Interviewer: The target is a protein-tyrosine-phosphatase from Fastidiosibacteraceae: MVVIKHMKKIKVMFVCMGNICRSPTAHGILRKLVAEAYLETCFEIESSGTHSAQWHKGDASDPRTIATALKYDCDIRDLRSRQLVAEDFEHYDYLIAMDDKNLKDMQMIAPNSDMQKVTKLLQYAPILAINNVPDPYYNDGFDQVYLMIDTACRHLLETLKTELKQK

The starting minibinder is: MRERRRDANGNLLFLAFLFQRPDDPDAYVHIVLVRVTERDGKRRRQYLVTDYRRDPDTGELTPVSMFAVKTIEEPLQ

Designer: All structures and outcomes here are computed rather than measured, with each effect drawn from a comparison of predicted interfaces.

Interviewer: What does tyrosine in place of Phe14 do on the binder's second strand?

Designer: Predicted binding holds level, so the starting design remains our template, the best so far. Both rings lie against target Ile127 and His155. Tyrosine also reaches target Thr151 and hydrogen-bonds to His155, without evident benefit.

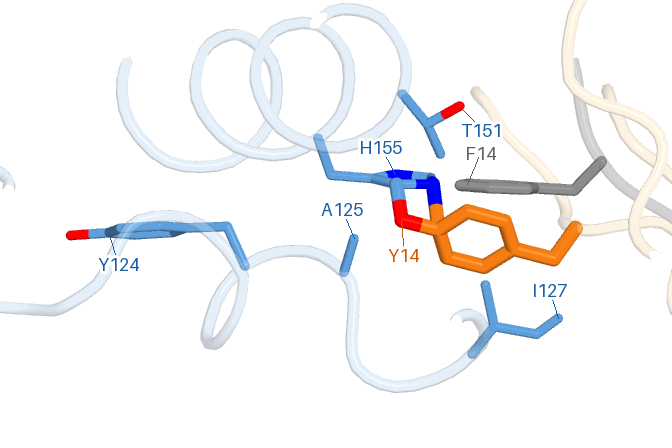
Tyrosine (orange) in place of binder Phe14 (gray), with target residues including Ile127, Thr151 and His155 in blue. Throughout, dashed lines are the polar contacts of just the one model drawn; a bond that most other predictions lack is treated as absent in the text.

Interviewer: And leucine in place of Val34, on the binder's third strand?

Designer: It underperforms in silico. Valine rests on target Leu147, whereas the leucine variant cannot be placed reliably. The longer side chain may not fit.

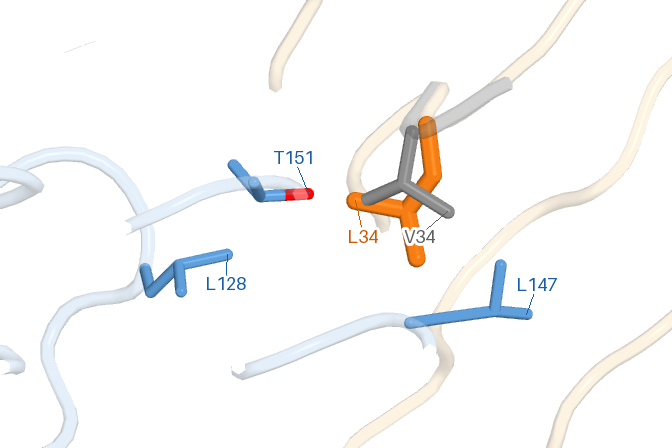
Leucine in place of binder Val34, with target Leu128, Leu147 and Thr151.

Interviewer: What about methionine in place of Arg6, on the binder's first strand?

Designer: It ties with the template in silico. Neither residue touches the target consistently, and the shifts in contacts elsewhere appear unimportant.

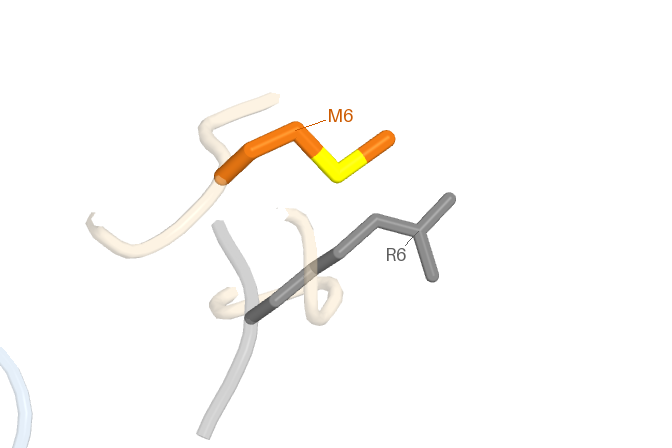
Methionine in place of binder Arg6, with the old binder overlaid on the new pose and no target residue close enough to draw.

Interviewer: Asparagine in place of Val69, on the binder's sixth strand?

Designer: Little change in binding is predicted. Valine contacts target Asp143, Gln144 and Leu147. Asparagine gives up Leu147 but hydrogen-bonds to Asp143, perhaps an even trade.

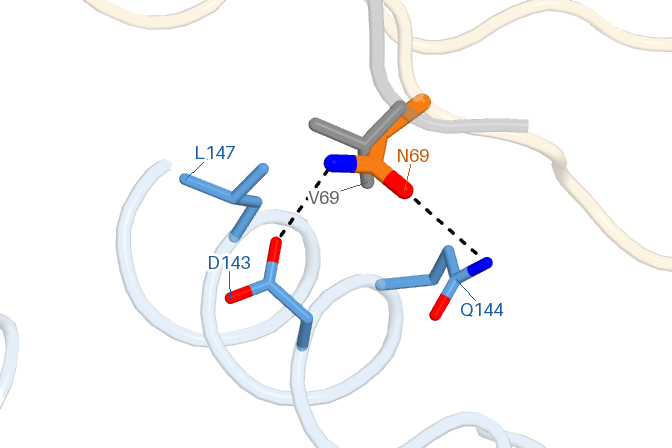
Asparagine in place of binder Val69, with target Asp143, Gln144 and Leu147.

Interviewer: Back on the binder's first strand, what comes of valine in place of Arg5?

Designer: Modelled binding stays about the same. Neither side chain keeps a lasting hold on the target, and the template is unchanged.

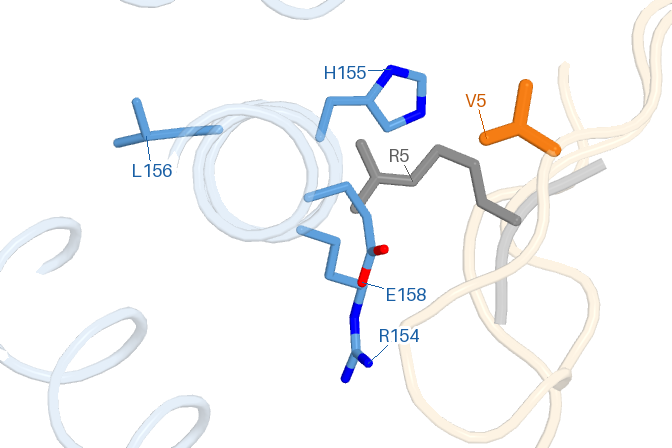
Valine in place of binder Arg5, with target Arg154, His155 and Glu158.

Interviewer: And serine in place of that same Arg5?

Designer: This step outperforms the template in silico and is carried forward. Serine only grazes target Arg154, but salt bridges appear from binder Glu3 to target Arg154 and from binder Arg6 to target Glu158, although Glu3 also nears the target's like-charged Asp150. Valine removed the positive charge too, so serine's small size or polarity may be what lets this strand settle against the target helix.

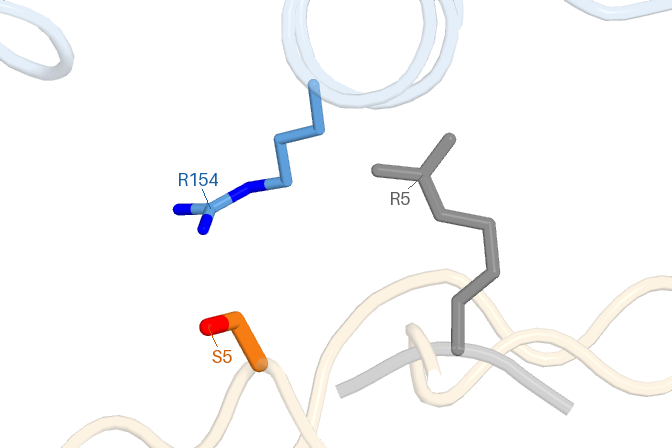
Serine in place of binder Arg5, with target Arg154 and the old binder overlaid on the new pose.

Interviewer: With Ser5 in the binder, how does leucine in place of Arg6 fare?

Designer: Predicted binding is essentially unchanged, so arginine stays. Leucine loses the salt bridge to target Glu158, but also removes a positive charge near target Lys161, while binder Ser5 gains a hydrogen bond to target Arg154. These effects may cancel.

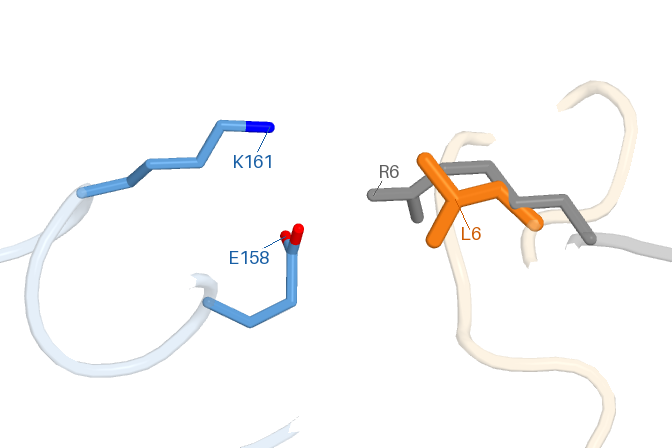
Leucine in place of binder Arg6, with target Glu158 and Lys161.

Interviewer: What about serine in place of Leu48, on the binder's fourth strand?

Designer: That is predicted to impair binding severely. Leucine nestles against target Leu147 and Met148, and with serine the binder's position becomes uncertain. A small polar group probably cannot cover this hydrophobic patch.

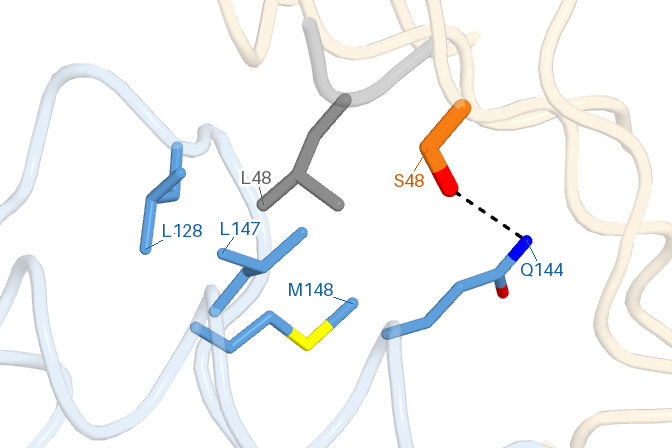
Serine in place of binder Leu48, with target Leu128, Gln144, Leu147 and Met148.

Interviewer: Glycine in place of Ala68, on the binder's sixth strand?

Designer: The two are comparable in silico, and alanine stays. Either residue just brushes target Gln144. Neighbouring binder Phe67 loses its backbone hydrogen bond to that glutamine, while binder Gln46 gains a bond to target Tyr72, among other shifts that seem to balance.

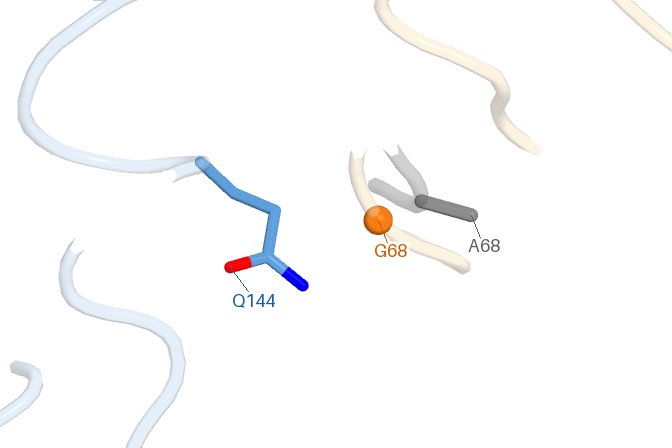
Glycine in place of binder Ala68, with target Gln144.

Interviewer: And proline in place of Phe67, in the adjoining binder loop?

Designer: The mutation is predicted to improve binding and joins the template. Proline gives up packing against target Gln144 but keeps the backbone hydrogen bond to it, along with the contacts to target Ile130 and Met148. Binder Met66 now leans on that glutamine. Proline restricts the backbone, so it may hold the loop in a suitable shape.

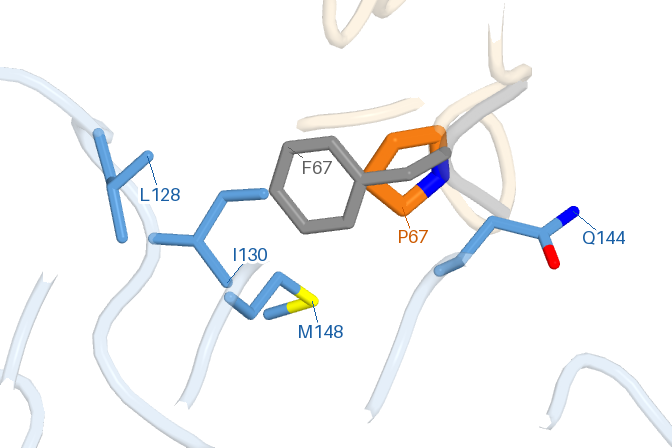
Proline in place of binder Phe67, with target Ile130, Gln144 and Met148.

Interviewer: What happens with tyrosine in place of Val32, on the binder's third strand?

Designer: It underperforms in silico by a wide margin. Tyrosine keeps valine's contacts with target Ile127 and Leu128 and reaches Thr151. However, binder Phe14 loses that threonine, and binder Glu3 loses its salt bridge to target Arg154. The bulky ring probably crowds its neighbours.

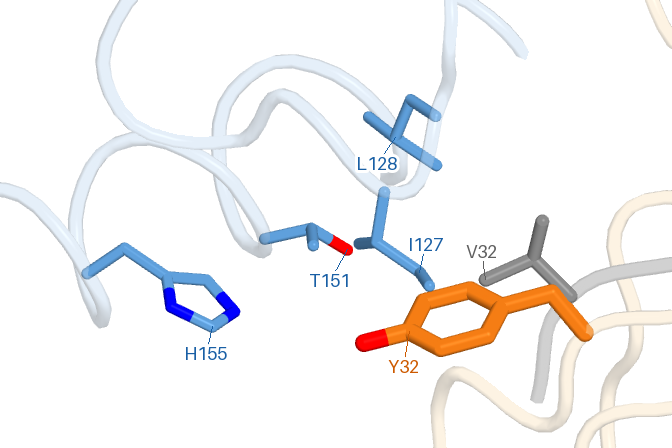
Tyrosine in place of binder Val32, with target Ile127, Leu128, Thr151 and His155.

Interviewer: Tryptophan in place of the binder's Phe14?

Designer: This step is predicted to impair binding. In the current template, phenylalanine lies against target Thr151, Arg154 and His155. Tryptophan keeps only His155 of these and adds target Ile127, while the salt bridges from binder Glu3 and Arg6 disappear. The larger ring may be hard to accommodate.

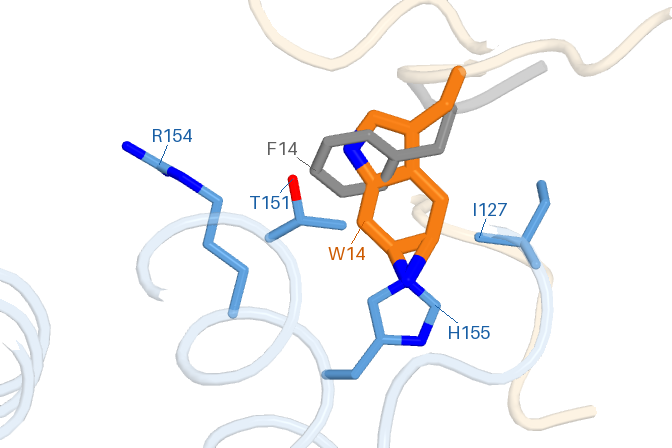
Tryptophan in place of binder Phe14, with target Ile127, Thr151, Arg154 and His155.

Interviewer: How about phenylalanine in place of Leu12, in a binder loop?

Designer: It makes no appreciable difference in silico, so leucine stays. Both meet target Arg154, His155 and Glu158, suggesting that either nonpolar shape serves.

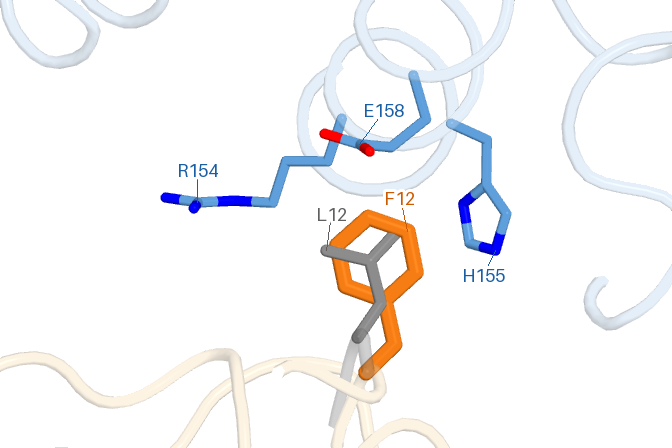
Phenylalanine in place of binder Leu12, with target Arg154, His155 and Glu158.

Interviewer: And alanine in place of the binder's Phe14?

Designer: Alanine outperforms phenylalanine in silico and enters the template. It touches target Ile127 and leaves Thr151, Arg154 and His155, while binder Ser5 now hydrogen-bonds to that histidine. The same salt bridges vanish as with tryptophan, so their loss alone explains neither result. With tyrosine neutral earlier and tryptophan unfavorable, I infer that less bulk here gives the first strand room to fit.

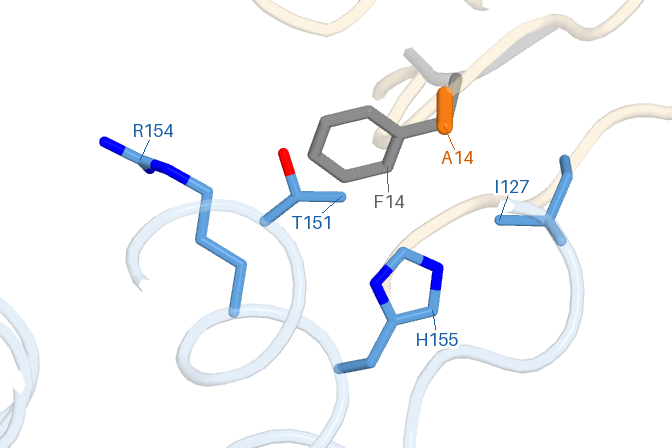
Alanine in place of binder Phe14, with target Ile127, Thr151, Arg154 and His155.

Interviewer: Next along that binder strand, glutamate in place of Leu15?

Designer: Expected binding hardly moves, and leucine is retained. Both residues only skim target Ile127, which may be why the charge is tolerated.

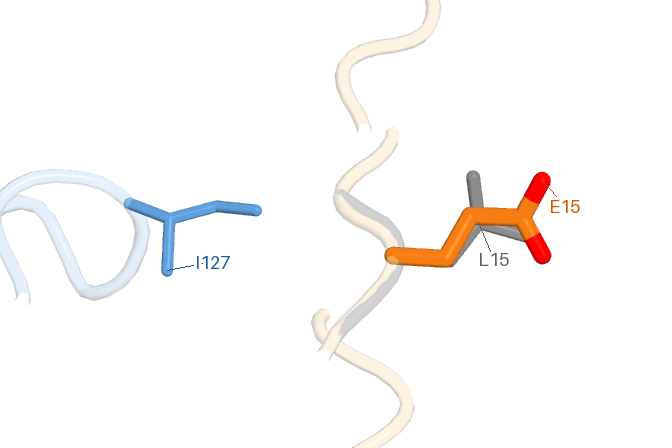
Glutamate in place of binder Leu15, with target Ile127.

Interviewer: Which design comes out best overall?

Designer: The binder with serine in place of Arg5, alanine in place of Phe14 and proline in place of Phe67, which far outperforms the start in silico: MRERSRDANGNLLALAFLFQRPDDPDAYVHIVLVRVTERDGKRRRQYLVTDYRRDPDTGELTPVSMPAVKTIEEPLQ

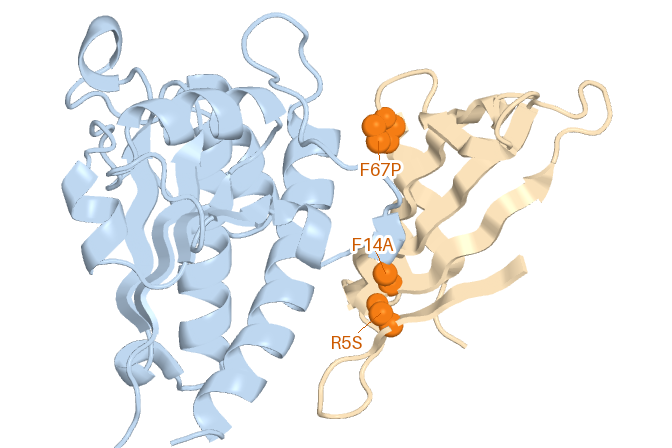
The final complex, with the target pale blue, the binder pale orange and the side chains that differ from the start as orange spheres.

Interviewer: So what does this target want from a binder?

Designer: The predictions favor closely fitted hydrophobic side chains on the binder's strands: Leu48 against target Leu147 and Met148, Val34 against target Leu147, and Val32 against target Leu128. Around these, they favor a small binder residue, Ala14, beside target Ile127, a small polar one, Ser5, beside target His155, and a rigid one, Pro67, against target Ile130 and Met148.

Binder positions 6, 12, 15, 68 and 69 tolerate the mutations tried, and an extra hydrogen bond does not guarantee better predicted binding. The predictions argue against shrinking binder Leu48 to a polar residue, and against adding bulk with tyrosine at 32, leucine at 34 or tryptophan at 14.